# Designing a minibinder for a MazZ domain protein

The target is a dATP/dGTP diphosphohydrolase MazZ domain-containing protein from Gammaproteobacteria, or possibly one domain of it. Its binding site is mostly helical, with some loops, and our starting design is a 67-residue minibinder with three helices.

Target sequence: MMREDTYPGLEADDFGGMTPIGNTIRDAWAFGLLPEGETCGGWTLRALQRVHEQVVAVWEDCEYDTARLPAEWRAAHERIHMAAIARALELGWKPEERELPPVPKPGGRD

Starting binder: QSKKEKIKKIKKKIKKTLKYVERKLKIYNSKELKNQKEALEYMLENVETQGYTEEELIKIALGIPPQ

The target's site mixes nonpolar side chains, such as Ile21, Leu45, Val56 and Trp59, with polar and charged ones, such as Asn23, Asp27 and His52. All structures and outcomes here are computed, and none is measured. Each variant is made from the running best and compared with it. Residues belong to the binder unless marked as the target's.

## 1. K19Y+K24R+E54Q

Q: Is K19Y+K24R+E54Q bad news for predicted binding?

A: Yes, predicted binding suffers badly, so the starting design stays. Beforehand, Lys19 rests against target Tyr64, while Lys24 and Glu54 form salt bridges with target Asp27 and Arg46, respectively. The variant cannot be placed reliably on the target, so its contacts are unknown, and no single substitution can be blamed.

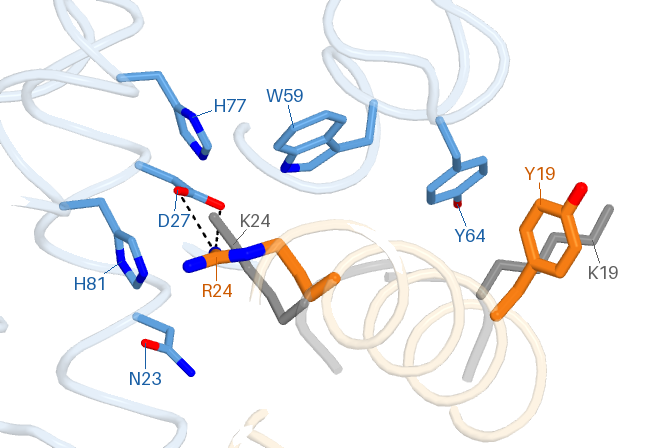
K24R and K19Y near target Asp27, Tyr64 and His77, with old side chains gray, new ones orange and target residues blue. Throughout, dashed lines are the polar contacts of just the one model drawn; the discussion ignores those that don't recur across predictions.

## 2. I27L

Q: Does I27L cost us anything in predicted binding?

A: No cost; predicted binding holds, and we keep the starting design. In helix 1, Ile27 only grazes target His77, whereas Leu27 lies against target His81. These similar nonpolar side chains seem to serve about equally well.

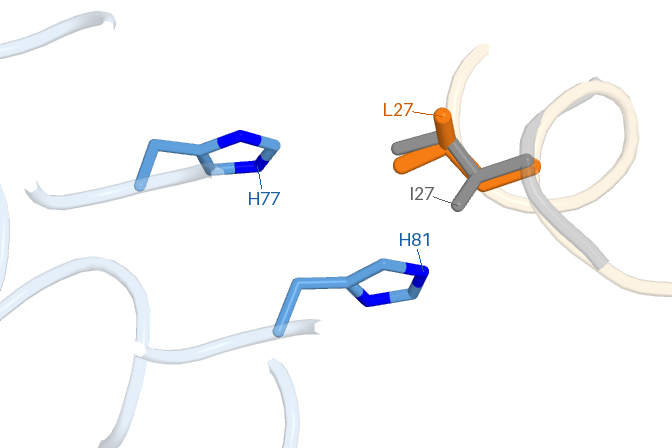
I27L beside target His77 and His81.

## 3. K24Q

Q: Relative to the running best, would K24Q be expected to raise or lower binding?

A: Raise it, most likely, and this becomes the running best. In helix 1, Lys24 has a salt bridge to target Asp27 and a hydrogen bond to target His77. Gln24 instead hydrogen-bonds to target Asp27 and leans on target Asn23. Meanwhile, Tyr28 trades its hydrogen bond with target Asn23 for bonds to target Arg26 and His81. A neutral amide, able to both donate and accept hydrogen bonds, may suit this polar patch better than a long, charged side chain.

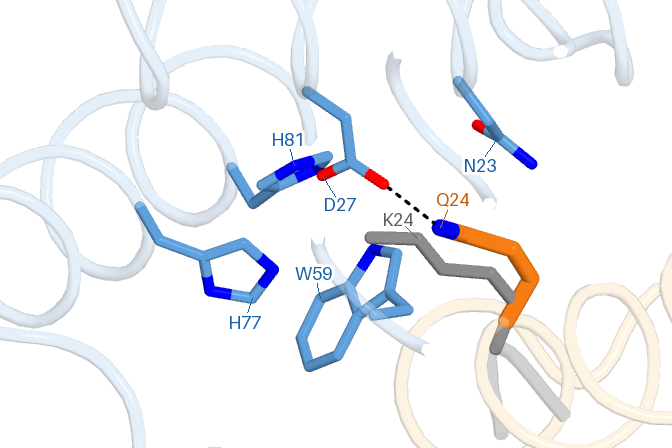
K24Q among target Asn23, Asp27, His77 and His81.

## 4. Q24V+E55I+L62M

Q: Is Q24V+E55I+L62M bad news for modelled binding?

A: Yes, modelled binding falls sharply, and the variant is dropped. Val24 still meets target Asn23, but its side chain cannot hydrogen-bond to target Asp27. In helix 3, Ile55 removes a negative charge near target Asp5, while Met62 gives up leucine's contacts with target Ile21 and Leu45 and picks up target Gln49. The binder shifts. The losses may outweigh any relief from charge repulsion.

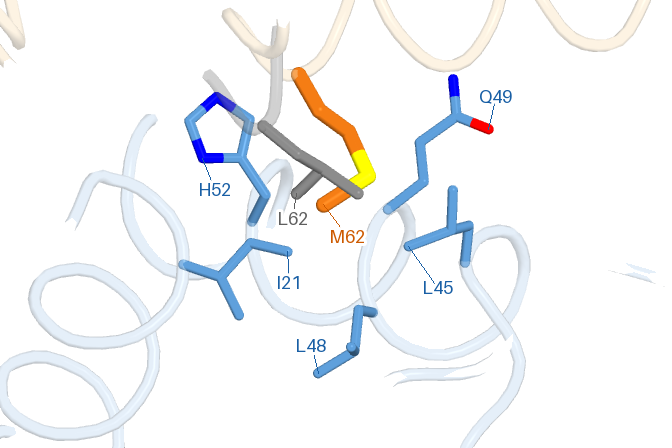
L62M with target Ile21, Leu45, Leu48, Gln49 and His52.

## 5. K34E+Q67N

Q: Does K34E+Q67N cost us any predicted binding?

A: No, it gains predicted binding, and both substitutions carry forward. In helix 2, Glu34 loses lysine's salt bridge to target Glu96, while position 67 has no lasting target contact either way. Elsewhere, Gln24 and Tyr28 move hydrogen bonds to target Asn23, and Ile27 settles against target His81. The substituted residues' own contacts do not explain the gain.

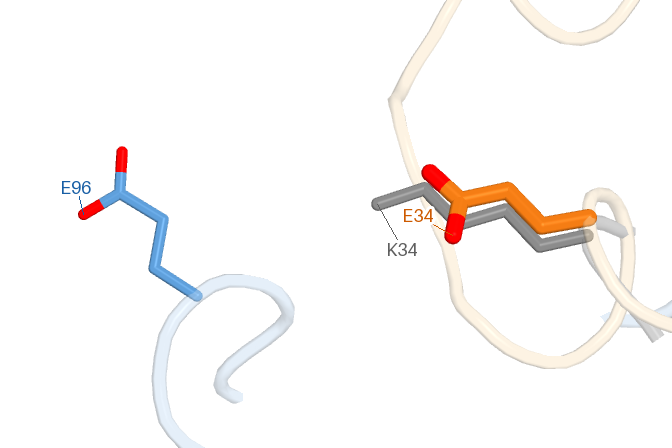
K34E beside target Glu96.

## 6. Y20E+E55W

Q: Should we expect Y20E+E55W to raise or lower binding?

A: Lower it, most likely by a lot, so the running best stays. Tyr20, in helix 1, hydrogen-bonds to target Asp27 and nestles against target His52, Val55, Val56 and Trp59. Glu20 loses that bond and part of the packing, and probably repels target Asp27. Trp55 gains contact with target Met2, Asp5 and Leu45 as the binder shifts, but its effect cannot be separated out.

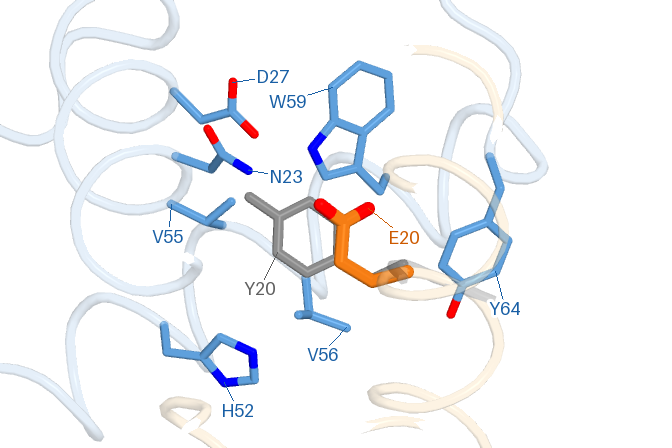
Y20E among target Asp27, His52, Val56, Trp59 and Tyr64.

## 7. Y20R

Q: Frankly, is Y20R bad news for predicted binding?

A: Yes, predicted binding suffers greatly, and Tyr20 stays. Arg20 forms a salt bridge with target Asp27 and still touches target Val55, Val56 and Trp59, but leaves target His52. Farther off, Glu54 and Lys59 lose their salt bridges. A complementary charge apparently cannot replace the fit of tyrosine's flat ring against this largely nonpolar patch.

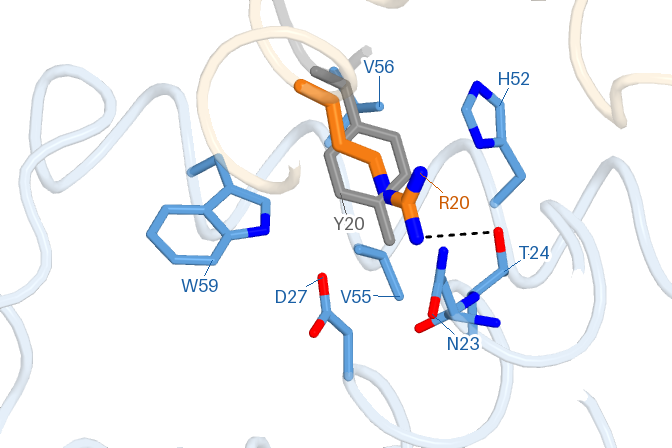
Y20R among target Asp27, His52, Val55, Val56 and Trp59.

## 8. N35W+Q50S+T53R

Q: Does N35W+Q50S+T53R cost anything in computed binding?

A: No, computed binding holds, and the running best is unchanged. In helix 2, Trp35 reaches target Pro104, whereas Asn35 has no steady partner. Loop positions 50 and 53 make no lasting target contact before or after. The added contact brings no evident net benefit.

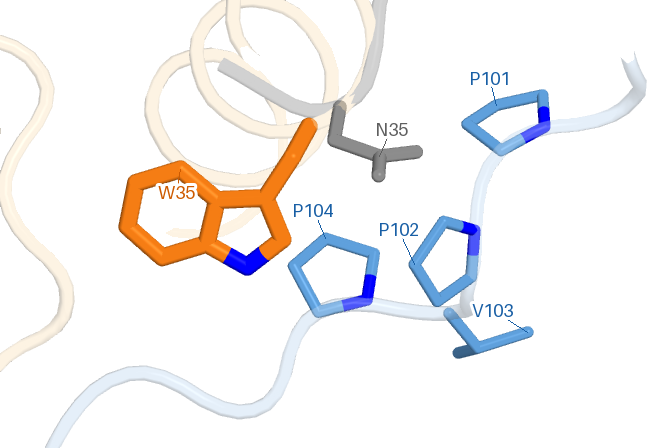
N35W near target Pro101, Pro102, Val103 and Pro104.

## 9. P66L

Q: Would P66L be expected to raise or lower binding?

A: Neither; it likely leaves binding about the same and is not kept. Neither proline nor leucine steadily engages the target from this spot in the binder's tail, which may explain the tolerance, although Leu62 does lose contact with target His52.

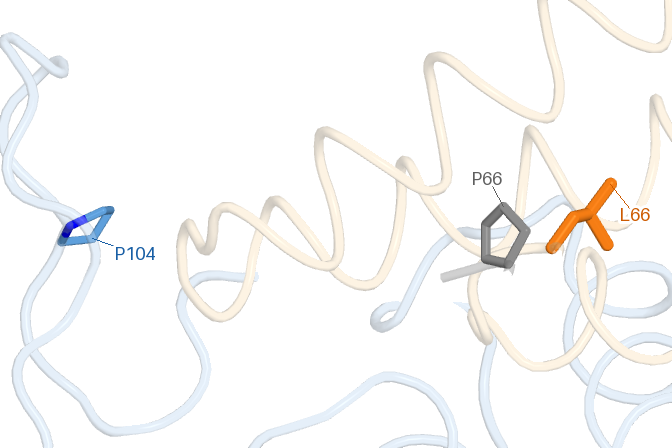
P66L with target Pro104.

## 10. N35W

Q: Is N35W alone bad news for predicted binding?

A: No, the prediction is neutral news, and Asn35 stays. Unlike asparagine, Trp35 lies against target Leu100 and Pro104 and hydrogen-bonds to the backbone of target Pro101. Glu32 also gains a salt bridge to target Arg98. This proline-rich tail of the target may be too mobile to reward extra contacts.

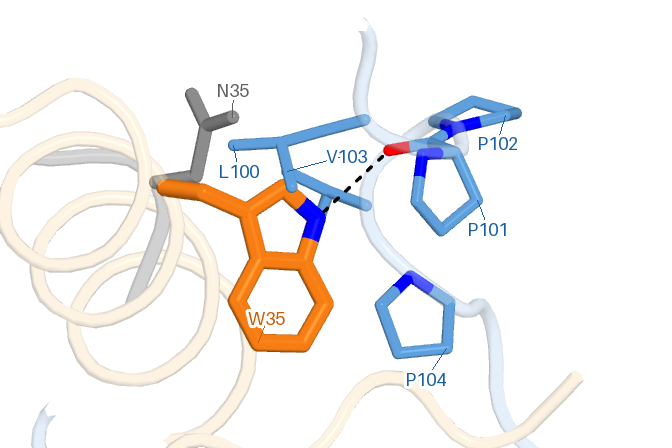
N35W near target Leu100, Pro101 and Pro104.

## 11. N29P+I60F+L62E

Q: Does N29P+I60F+L62E cost us any modelled binding?

A: Yes, a great deal of modelled binding is lost, and the variant is set aside. It has no dependable bound structure. Beforehand, Asn29 only brushes target Pro95 and Ile60 has no steady target contact, but Leu62 fits against target Ile21, Leu45, Leu48 and His52. Burying a charge in that greasy patch is a plausible cause, though it is not isolated here.

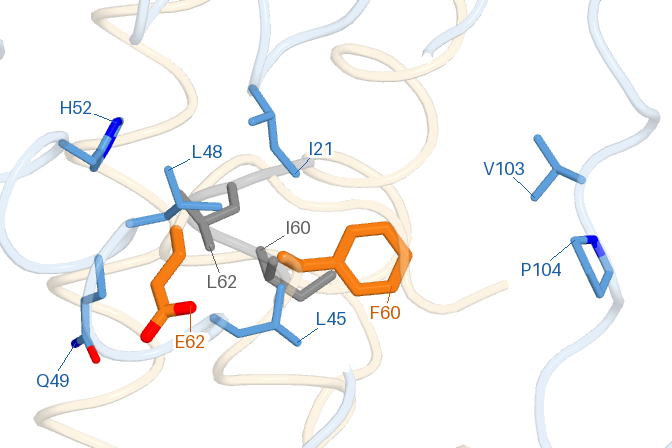
L62E and I60F with target Ile21, Leu45, Leu48, His52 and Pro104.

## 12. I27K+E32L+L62I

Q: Relative to the running best, should I27K+E32L+L62I raise or lower predicted binding?

A: Lower it, most likely steeply, so nothing carries forward. Lys27 hydrogen-bonds to target His77 but leaves target His81. Leu32 removes a negative charge near target Asp14 and touches target Thr19. Ile62 keeps target Ile21 and His52 but loses target Leu45 and Leu48, and the binder moves. Shape may matter at position 62 as well as greasiness, though the other substitutions could contribute.

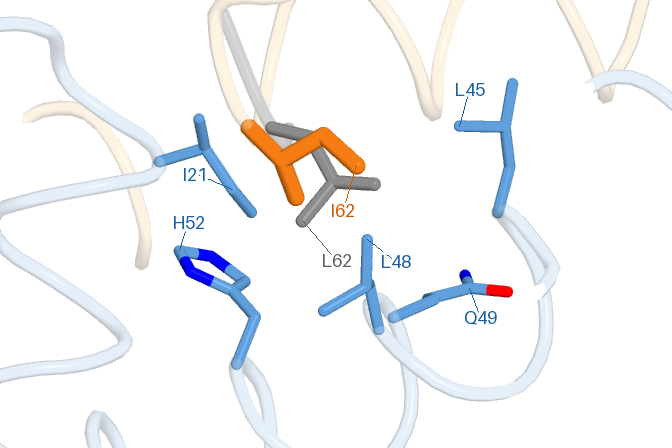
L62I with target Ile21, Leu45, Leu48 and His52.

## 13. K13M+K31A+I60V

Q: Is K13M+K31A+I60V bad news for predicted binding?

A: No, good news: predicted binding rises, and this becomes the running best. In helix 1, Met13 gives up lysine's salt bridge to target Glu53 and finds no steady replacement. Positions 31 and 60, in helices 2 and 3, have no lasting target contact before or after. The binder shifts, but the contacts do not explain the gain or single out a substitution.

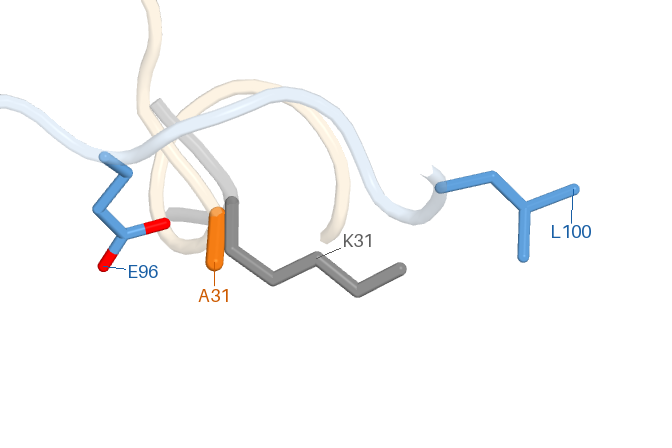
K31A with target Glu96 and Leu100.

## 14. Y28F+L33Q+L62P

Q: Does Y28F+L33Q+L62P cost anything in predicted binding?

A: Yes, the predicted loss is large, and the variant is dropped. No trustworthy bound structure emerges. Phe28 lacks the hydroxyl of Tyr28, a loop residue that hydrogen-bonds to target Asn23. Gln33 puts a polar group where Leu33 meets target Pro20. Pro62 removes leucine's nonpolar reach and may distort helix 3. Any of these could contribute.

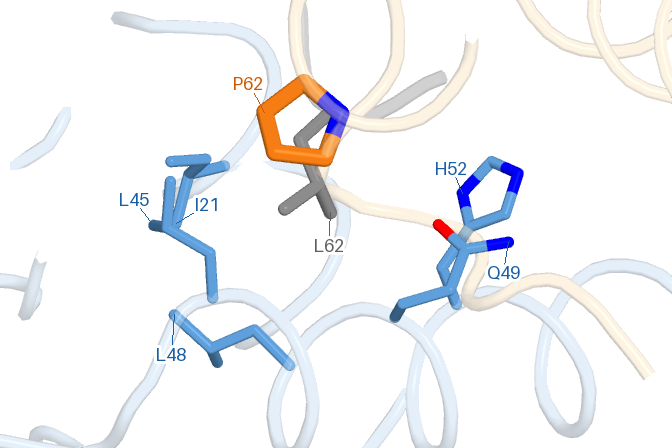
L62P, laid onto the earlier design's pose, with target Ile21, Leu45, Leu48 and His52.

## 15. K16R+R23F+N29P

Q: Would K16R+R23F+N29P be expected to raise or lower binding?

A: Neither; binding likely stays about level, and the running best stands. In helix 1, Arg16 preserves lysine's salt bridge to target Glu60, while Phe23 keeps arginine's contact with target Trp59 and adds target Tyr64. Pro29, like Asn29, only skims the target. The binder shifts and Thr17 loses its hydrogen bond to target His52, so gains and losses may cancel.

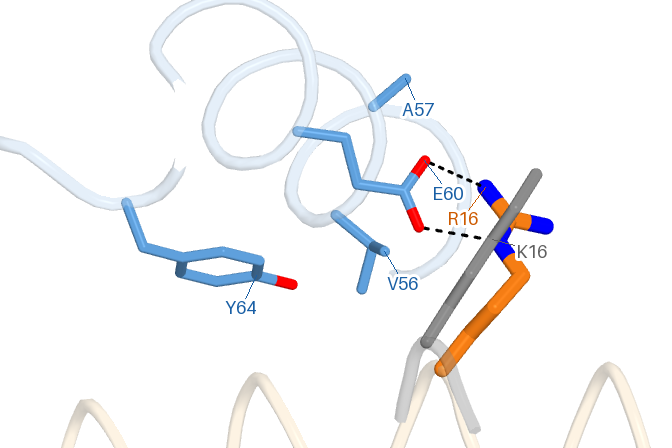
K16R near target Val56, Glu60 and Tyr64.

## 16. T17A

Q: Is T17A bad news for computed binding?

A: Yes, computed binding suffers, and Thr17 stays. From helix 1, threonine hydrogen-bonds to target His52, which alanine's methyl group cannot do. Ile58 and Leu62 also lose contact with target Leu45. The small polar side chain may help seat the wider interface.

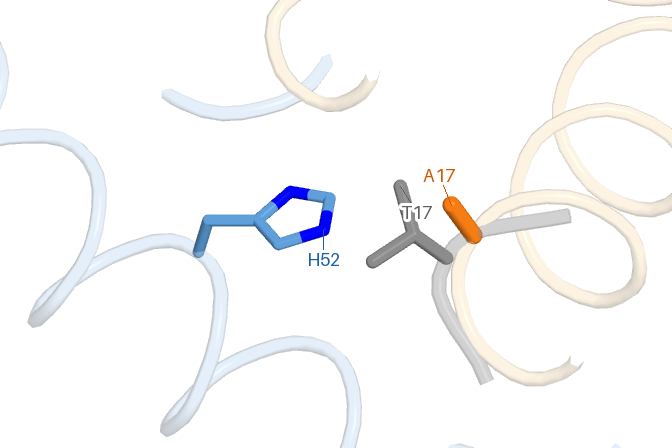
T17A beside target His52.

## 17. N29R+K59Y+A61Q

Q: Does N29R+K59Y+A61Q cost us any predicted binding?

A: No cost; predicted binding holds, as does the running best. In helix 3, Tyr59 replaces lysine's salt bridge to target Asp5 with a hydrogen bond and still rests on target Leu45. Gln61 hydrogen-bonds to target Gln49 and presses on target His52, both of which alanine hardly reaches. Arg29 has no steady partner. Leu62 loses target His52, perhaps offsetting the additions.

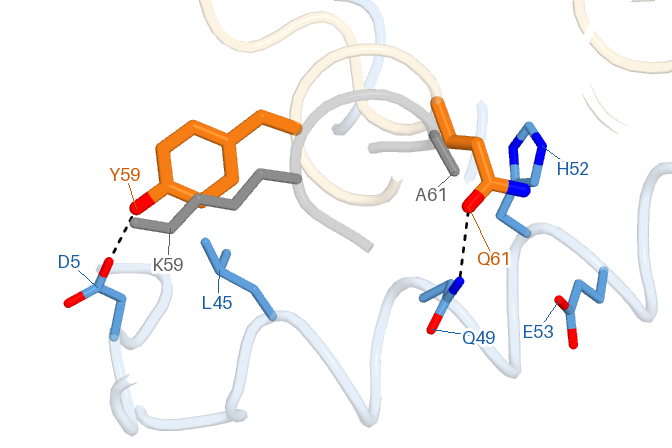
K59Y and A61Q with target Asp5, Leu45, Gln49 and His52.

## 18. T17Q+S30N+K59H

Q: Should we expect T17Q+S30N+K59H to raise or lower binding?

A: Lower it, most likely by a wide margin, so it is not kept. Gln17 retains the hydrogen bond to target His52, and Asn30, in a loop, gains contact with target Trp93 and Pro95. However, His59 loses the salt bridge to target Asp5 and most of the contact with target Leu45, and the binder shifts. That loss or the longer side chain at position 17 could be responsible, but neither is isolated.

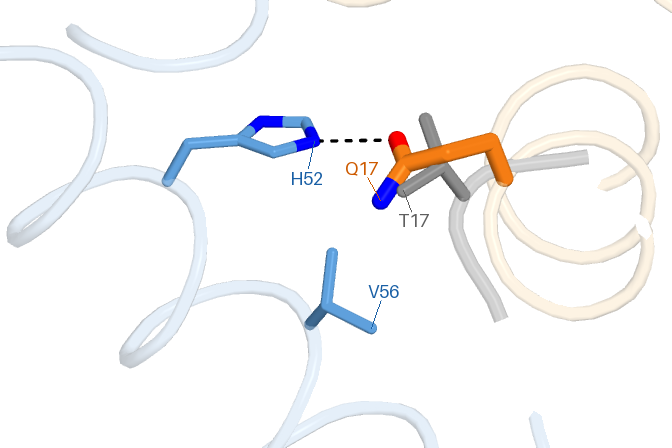
T17Q beside target His52 and Val56.

## What this target wants from a binder

The best design is variant 13, which carries K13M+K24Q+K31A+K34E+I60V+Q67N. It is predicted to bind far better than the start, with a confidently modelled interface.

Final binder: QSKKEKIKKIKKMIKKTLKYVERQLKIYNSAELENQKEALEYMLENVETQGYTEEELIKVALGIPPN

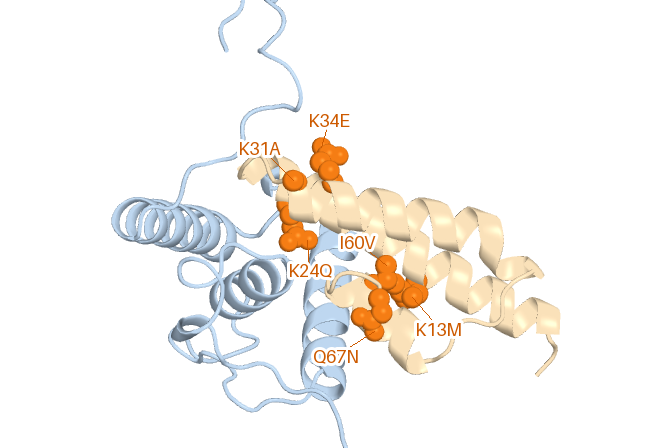
The final complex, with the target pale blue, the binder pale orange and side chains that differ from the start as orange spheres.

In helix 1, the predictions favor an aromatic ring with a hydroxyl at position 20, where tyrosine covers target Val55, Val56 and Trp59 and hydrogen-bonds to target Asp27. They also favor small, polar Thr17 facing target His52, and the neutral amide of Gln24 beside target Asn23. Single substitutions support each of these choices.

The evidence elsewhere is less direct, because it comes from combined substitutions. It favors leucine at position 62 against target Ile21, Leu45 and Leu48, and a side chain at position 59, such as lysine or tyrosine, that bonds to target Asp5 while covering target Leu45. Tyr28 and Leu33 also look worth keeping.

The predictions argue against a charge at position 20, alanine at position 17 and, more tentatively, replacing Leu62 even with another nonpolar residue. They show no clear reward for reaching the target's proline-rich tail, and salt bridges alone are a poor guide, since every improving variant here gives one up.